# Fitting a minibinder to a periplasmic heavy metal sensor

The site on this periplasmic heavy metal sensor from a Thalassomonas species posed a problem of mixed chemistry. Its helices displayed methionines, isoleucines and alanines among many lysines and arginines, so a partner had to cover greasy surface while accommodating charges that are costly to strip of water.

The target sequence: MKSIKLKNKFSLILWSLISCFMINTAFAKPPTKNRHHDEMRMFISKLDLSEEQSAQIKAIKAASKEQIKALKGEREEGSKEELESLFTAPTFDEQAFLDLQSKKSEKMNQAALIMAKAKHATYQVLTEEQKQKYAQLKQQHRAKRQEKMANKKNKQANTKSNN

The starting design, a helical minibinder of 85 residues: PSEEEIAEVLEDLAESPAAFLYLFSVILMSDDEEDLESAVEYVEDNGLIDEEVAEELREIIKEDKDKFLDIFDDVLFDFFFENPP

In silico complex, binder last:
């Protein structure tokens, strides 16, 4: 029990090795702090939800949280020991490593499915009028992006004509 | 820490989708504080989050891991819903 510090360093190395394949392409600077998160939830707030619809969406969110919690509760006790055996063995068993990675990927896929179903269920709570408003909000966002791109082209054209 | 404070830090984490999803992948496999802290160190060392966000995450995990994990699932729902295809 007094060897917990050595266990901590070994655990750090093991988790880093498993997960390095998921993040090796992320080179962008971290985003700055954004305290305007309420604006990212504007789609739902702009849909004029009834009290009943809000309660339904809260229930969908709560159900998805319970499903994610259940997925977390299925952690296998021997996974760390199995991973340790990979690195302490005389030869590195590539297939055993890939099998452990596949287990992690399968849990991520199951979690993504849970969240995709929750998104779909939330969309079905909406009336046809609200679905149309959601589509209008998406179209407005797309139009603003296209306007920004057109303004970039106009600035470039003006710079060339002035020279 | 309050639920609102935790949510704000997690929303800052979520502005780096790679960092958010990496931490989620660790959470799916472990709820051990040591593993969570190692995951924060990993995403910070790789430049996915800045030092301020990383320190806030470490502090929250140490002070109230269970509340951190509960609020993470709330932010997870919003993360997947608010990203239009």
């Amino acid at each position: 029990m007094k060897s917990i510090k050595l266990k901590n360093k070994f655990s750090l190395i093991l988790w880093s090795l498993i997960s390095c394949f998921m993040i090796n392409t992320a080179f962008a600077k971290p985003p700055t702090k954004n305290r305007h998160h309420d604006e990212m939830r504007m789609f739902i707030s702009k849909l004029d939800l009834s009290e009943e619809q809000s309660a339904q969406i809260k229930a969908i969110k709560a159900a998805s949280k319970e499903q994610i919690k259940a997925l977390k509760g299925e952690r296998e006790e021997g996974s760390k020991e199995e991973l340790e055996s990979l690195f302490t063995a005389p030869t590195f068993d590539e297939q055993a490593f890939l099998d452990l990675q596949s287990k992690k990927s399968e849990k991520m896929n199951q979690a993504a499915l849970i969240m995709a179903k929750a998104k779909h269920a939330t969309y079905q709570v909406l009336t046809e009028e609200q679905k149309q408003k959601y589509a209008q909000l998406k179209q407005q966002h797309r139009a603003k992006r296209q306007e920004k791109m057109a303004n970039k082209k106009n600035k470039q054209a003006n710079t060339k004509s002035n020279n | 820490p309050s639920e609102e404070e935790i949510a704000e830090v997690l929303e800052d984490l979520a502005e780096s989708p790679a960092a958010f999803l990496y931490l989620f992948s660790v959470i799916l496999m472990s709820d051990d504080e040591e593993d969570l802290e190692s995951a924060v160190e990993y995403v910070e060392d790789n430049g996915l989050i800045d030092e301020e966000v990383a320190e806030e995450l470490r502090e929250i995990i140490k002070e109230d891991k269970d509340k951190f994990l509960d609020i993470f699932d709330d932010v997870l729902f919003d993360f997947f819903f608010e990203n239009p295809p």

Every structure and binding outcome here was computed, with nothing measured at the bench. A script chose the substitutions and made each mutant from the best design so far, the incumbent. Substitutions always refer to the binder.

## The central hydrophobic patch and its rim

The first mutant was Met29Lys+Leu48Tyr+Asp73Pro. Met29, in helix 2, had rested against target Lys104, and the loop residue Leu48 had grazed target Pro30. Asp73, in helix 5, had lain against target Lys65 and formed a salt bridge with Lys72.

Predicted binding was far weaker, and the starting design remained the incumbent. No reliable bound arrangement emerged. Proline may have disrupted helix 5, since it cannot donate a backbone hydrogen bond, but its effect was not isolated.

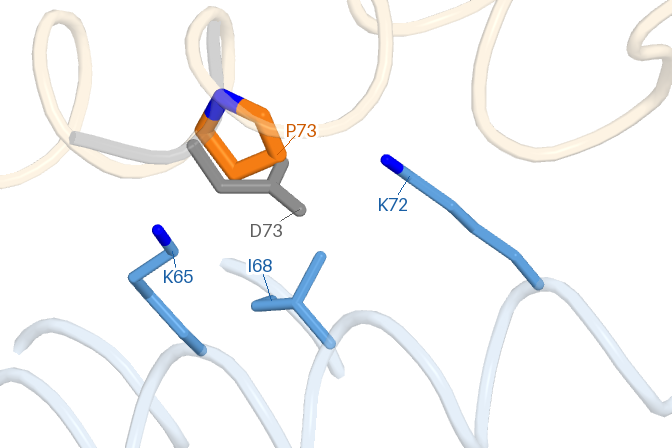
Asp73Pro is overlaid on the incumbent's pose, with the old side chain gray, the new one orange, and target Lys65, Ile68 and Lys72 blue. Dashes in these pictures mark polar contacts in a single prediction; the text counts only contacts that most of the models share.

Leu76Lys replaced a helix 5 leucine that had nestled against target Ile68 and Met115. This mutant was predicted to bind far more weakly and could not be placed with confidence. The likely cause was the cost of putting a charge between nonpolar side chains.

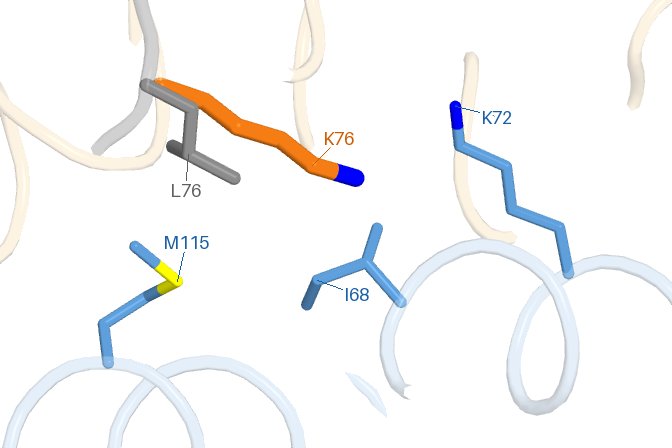
Leu76Lys is overlaid on the incumbent's pose beside target Ile68, Lys72 and Met115.

Phe77Tyr added a hydroxyl to the neighboring ring, which had touched target Lys61, Met115 and Ala118. Predicted binding was essentially unchanged, so phenylalanine stayed. In a shifted pose, the tyrosine hydrogen-bonded to target Thr122 and reached Ile44 but left Met115. Binder Asp70 and Asp78 lost polar links to target Lys65 and Lys61, respectively, so gains and losses may have canceled.

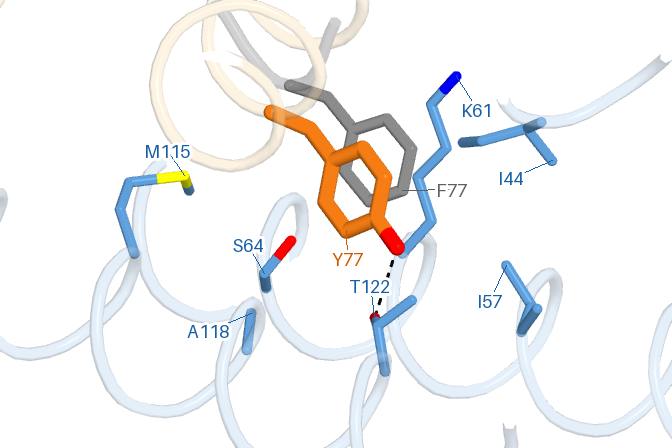
Phe77Tyr is shown among target Ile44, Lys61, Met115, Ala118 and Thr122.

In Glu41Lys+Gly47Ala+Asp73Ile, Glu41 had lacked a consistent partner, Gly47 had brushed target Ala28 through Pro30, and Asp73 had engaged target Lys65 and Lys72. The outcome was much weaker predicted binding, with no trustworthy pose. Both mutants lacking Asp73 had now fared badly, which suggested a role for its salt bridge, although each carried other substitutions.

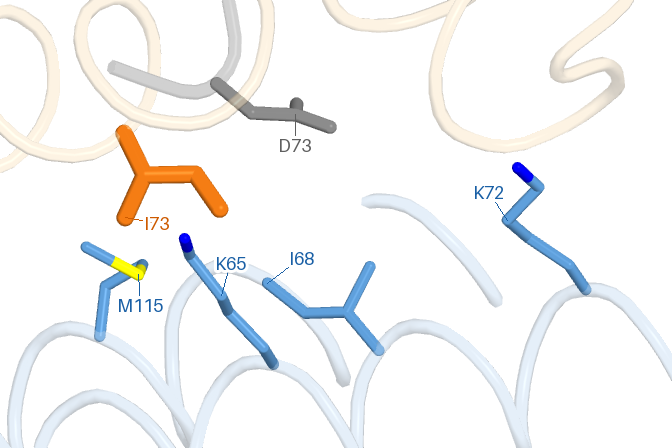
Asp73Ile appears with target Lys65, Ile68, Lys72 and Met115.

Leu28Phe enlarged a helix 2 residue that had sat among target Leu71, Lys107, Met108 and Ala111, with a backbone hydrogen bond to Lys107. Predicted binding fell sharply, and the mutant had no well-defined placement. Because the side chain stayed hydrophobic, the trouble was probably shape: a rigid ring may not fit where a branched leucine did.

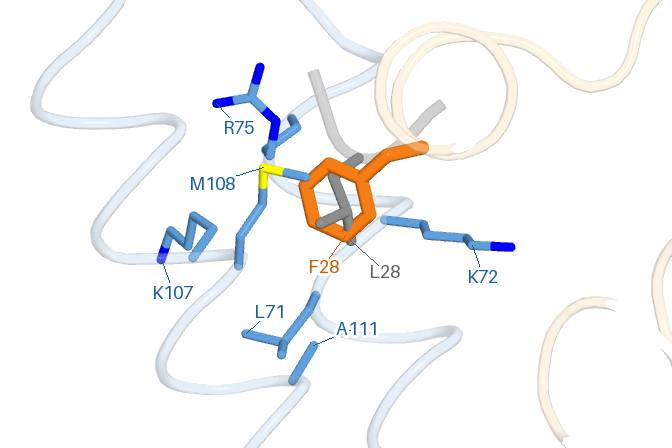
Leu28Phe is shown against target Leu71, Lys107, Met108 and Ala111.

## Helix 1 and the periphery

Glu8Trp+Asp31Glu+Tyr42His touched scattered sites. Glu8, in helix 1, had skimmed target Arg35, the loop residue Asp31 had formed a salt bridge with target Arg75, and Tyr42, in helix 3, had made no persistent target contact. The combination was predicted to bind far more weakly. Without a dependable pose, the effects of the bulky tryptophan, the longer acid and the histidine could not be told apart.

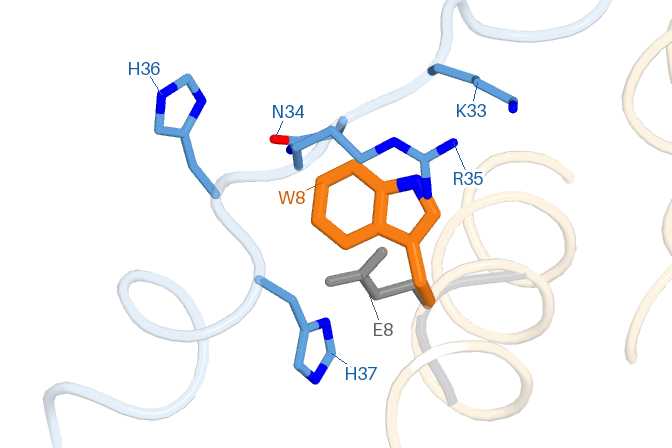
Glu8Trp is overlaid on the incumbent's pose near target Lys33 through His37.

Tyr42Ser changed that same tyrosine alone. Predicted binding was again much weaker, with no credible docking, and the starting design still stood. Interface contacts did not explain this result. The ring may have supported the binder's own fold, which would also fit the result for the mutant carrying histidine there.

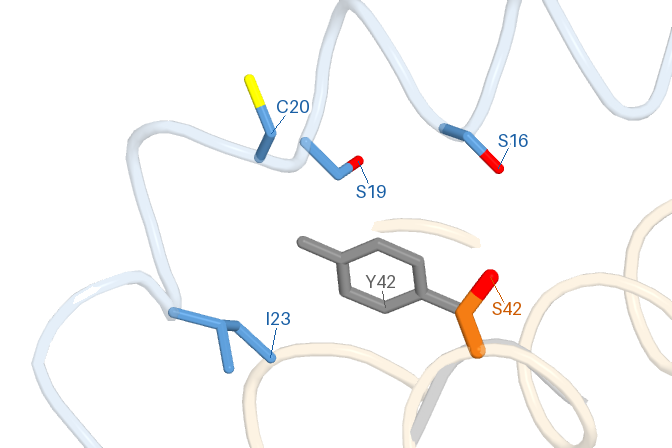
Tyr42Ser is overlaid on the incumbent's pose with target Ser16, Ser19, Cys20 and Ile23.

Glu8Ser put a small, neutral residue in place of the acid at the edge of target Arg35. Predicted binding was stronger, and this mutant became the incumbent. Ser8 settled against target His37, and the pose shifted so that binder Glu11, Asp78 and Glu82 met target Met42. A smaller side chain plausibly let helix 1 sit more comfortably against the target loop.

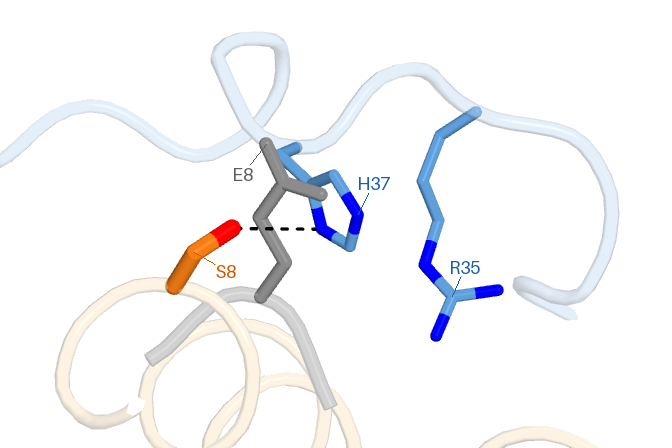
Glu8Ser is shown beside target Arg35 and His37.

## Along helix 5

Glu82Leu removed an acid that, in the new incumbent, had leaned on target Met42 and Phe43 and hydrogen-bonded to the Phe43 backbone. The mutant was predicted to bind more tightly and was carried forward. Leu82 contacted target Met40, Phe43 and His141, while binder Glu4 and Ala7 picked up target Arg41, although contacts with target Met42 were lost. This largely nonpolar neighborhood seemed to suit leucine better than a carboxylate.

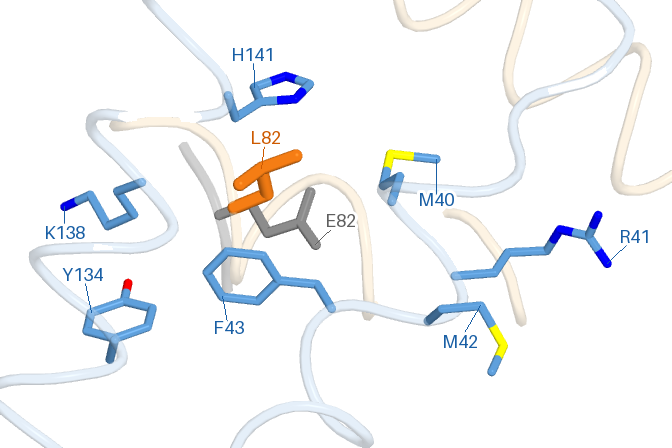
Glu82Leu is shown among target Met40, Met42, Phe43 and His141.

Phe81Tyr altered a ring that had lain against target Phe43, Ile44, Thr122 and Tyr134, with a backbone hydrogen bond to Tyr134. Predicted binding weakened. The tyrosine kept those partners and added target Lys119, but binder Phe77 lost target Ile44, Ile57 and Thr122. Perhaps the hydroxyl crowded the pocket that the rings shared, at a cost that new polar contacts elsewhere did not repay.

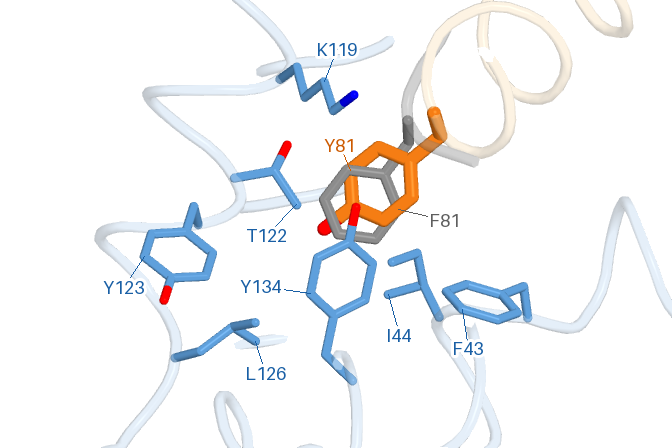
Phe81Tyr appears with target Phe43, Ile44, Lys119, Thr122 and Tyr134.

Phe81Leu exchanged the same ring for a smaller aliphatic group. Predicted binding stayed about level, and the incumbent was retained. Leu81 touched target Phe43, Lys119 and Thr122 and preserved the backbone bond to Tyr134. Binder Phe77 again lost target Ile44 and Thr122, so those losses alone were unlikely to explain the tyrosine result. Position 81 apparently did not need to be aromatic.

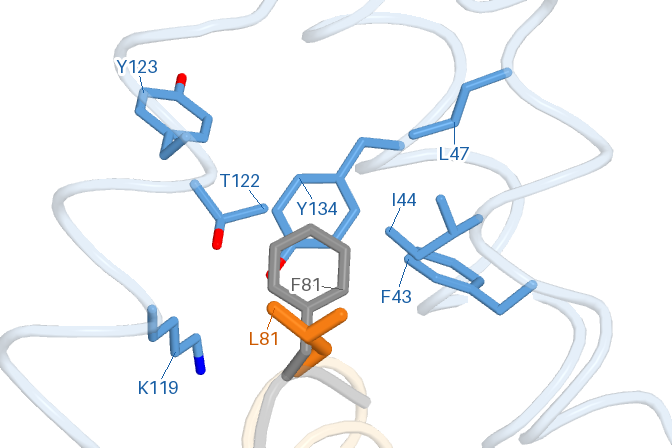
Phe81Leu is shown with target Phe43, Ile44, Lys119, Thr122 and Tyr134.

Leu69Glu placed an acid earlier in the helix, where leucine had only grazed target Lys72. There was no appreciable change in predicted binding, and the substitution was not kept. Glu69 formed a salt bridge with target Arg75, but the binder's own Lys65 came near that arginine and binder Leu28 lost target Ala111, possibly offsetting the gain.

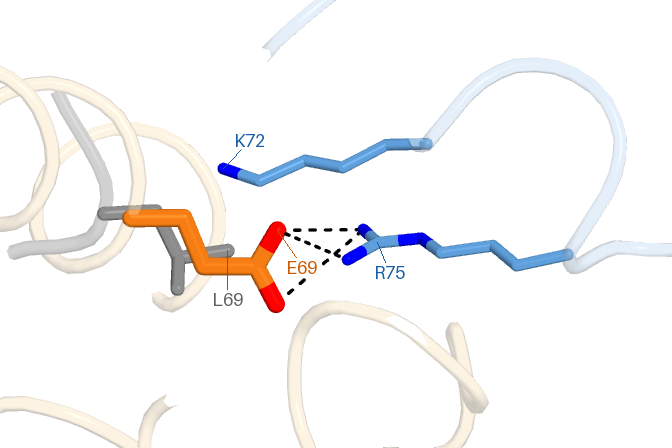
Leu69Glu is shown near target Lys72 and Arg75.

## Around target Met40 and Lys119

In Tyr22Trp+Leu48Phe+Leu82Asn, Tyr22 of helix 2 had rested on target Ser19, Leu48 had brushed target Pro31, and Leu82 had contacted target Met40, Phe43 and His141. This mutant was predicted to bind more weakly.

Trp22 reached target Trp15, Ile18 and Met22, while Phe48 remained marginal. Asn82 stayed against target Met40 and Phe43 and bonded to the Met40 backbone, but helix 1 lost contacts with target Arg41. A penalty for polarity at position 82 would agree with Glu82Leu, though the accompanying substitutions left that uncertain.

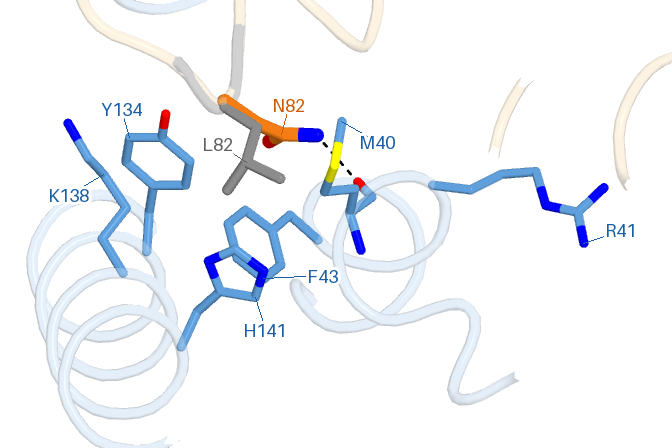
Leu82Asn appears among target Met40, Arg41, Phe43 and His141.

Glu52Tyr+Val75Ala+Asn83Asp changed Glu52 and Val75, which had lightly touched target Lys33 and Met40, respectively, and Asn83, which had made a backbone hydrogen bond to target Lys119. Weaker predicted binding followed. Neither Tyr52 nor Ala75 held a lasting contact, and Asp83 only skimmed target Lys119 and His141. The pose moved and binder Ala7 and Glu11 lost interactions with target Arg41, a plausible cost that could not be assigned to any one substitution.

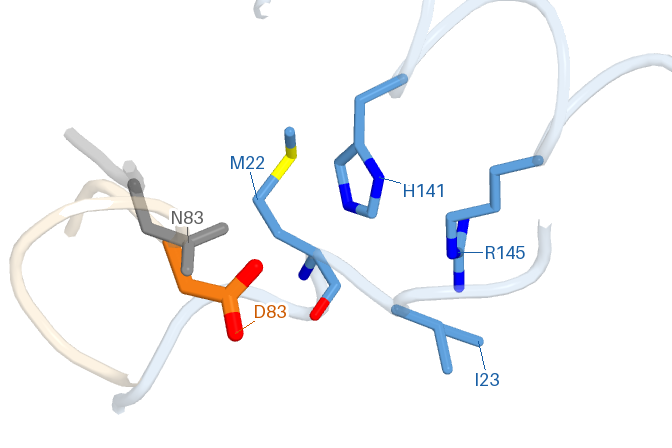
Asn83Asp is shown with target Met22, Ile23, His141 and Arg145.

Pro17Asp+Asp78Tyr+Pro84Ser replaced prolines in helix 2 and the tail that had made glancing contact with target Arg145 and Lys119, respectively. Asp78 had lain against target Met40 and Arg41 and formed a salt bridge with Lys61. Predicted binding strengthened, and all three substitutions entered the incumbent.

Asp17 formed a salt bridge with target Arg145, which also gained backbone hydrogen bonds from binder Ala14 and Glu15. Tyr78 spread across target Met40, Arg41, Ile44 and Lys61, hydrogen-bonding to the lysine, and Ser84 bonded to target Lys119 and Lys138. Each change looked chemically useful, with the tyrosine offering both nonpolar surface and a polar tip, but the credit belonged to the set.

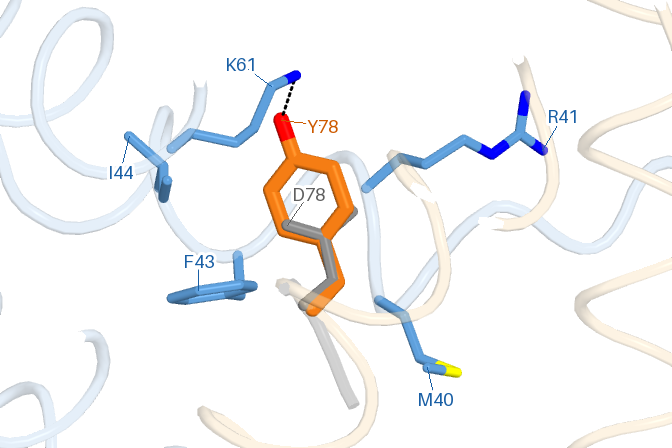
Asp78Tyr is shown against target Met40, Arg41, Phe43, Ile44 and Lys61.

Val75His+Leu76Phe+Phe79Trp enlarged three helix 5 side chains. Val75 and Phe79 had been at the fringe of target Met40, and Leu76 had spanned target Ile68 and Met115. The mutant was predicted to bind more weakly and was set aside. His75 and Trp79 both pressed on target Met40, which lost its packing with binder Glu11, while Phe76 kept target Met115 but lost Ile68. The added bulk may have displaced better-fitting contacts.

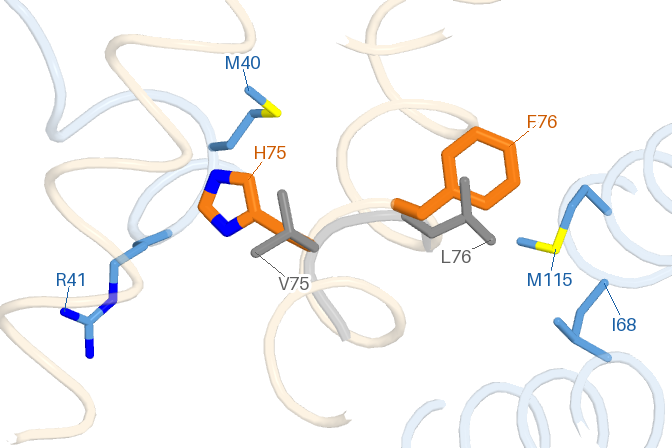
Leu76Phe and Val75His appear with target Met40, Arg41, Ile68 and Met115.

Phe81Leu then recurred in the updated incumbent, where the ring had contacted target Phe43, Lys119, Thr122 and Tyr134. Predicted binding was much the same, and Phe81 stayed. Leucine touched target Ile44, Lys119 and Thr122 and kept the backbone bond to Tyr134, again suggesting that either hydrophobic side chain could serve.

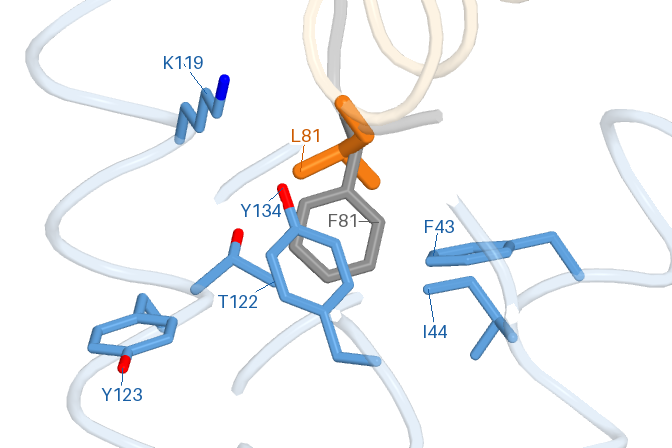
Phe81Leu is shown among target Phe43, Ile44, Lys119, Thr122 and Tyr134.

## The interface as a whole

The best design carried Glu8Ser+Pro17Asp+Asp78Tyr+Glu82Leu+Pro84Ser. It was predicted to bind far more tightly than the starting design, through a confidently modeled interface.

Its sequence: PSEEEIASVLEDLAESDAAFLYLFSVILMSDDEEDLESAVEYVEDNGLIDEEVAEELREIIKEDKDKFLDIFDDVLFYFFFLNSP

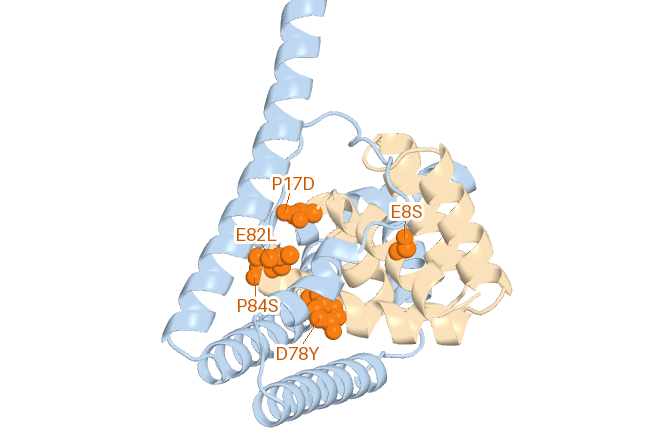
The whole final complex is shown with the target pale blue, the binder pale orange, and side chains that differ from the start as orange spheres.

The predictions favored a closely fitted hydrophobic center. Binder Phe24, Leu28, Leu76 and Phe80 covered the patch formed by target Ile68, Leu71, Met108, Ala111 and Met115. Further along helix 5, position 77 accepted phenylalanine or tyrosine, position 81 accepted phenylalanine or leucine, and position 82 did best with leucine.

Around that center, the favored design met the target's positive charges with acids: binder Glu11 at target Arg41, Asp31 at Arg75, and Asp70, Asp73 and Asp74 along Lys61, Lys65 and Lys72. The predictions also preferred a small serine at binder position 8 and, as a group, Asp17, Tyr78 and Ser84. An extra salt bridge or hydrogen bond did not by itself ensure stronger predicted binding.

They argued against lysine at binder position 76, phenylalanine at 28, tyrosine at 81, and trimming Tyr42 to serine, even though that residue had no steady hold on the target. Replacing Asp73 and adding bulk at positions 75, 76 and 79 were disfavored too, with less certainty, because those substitutions appeared only in combinations.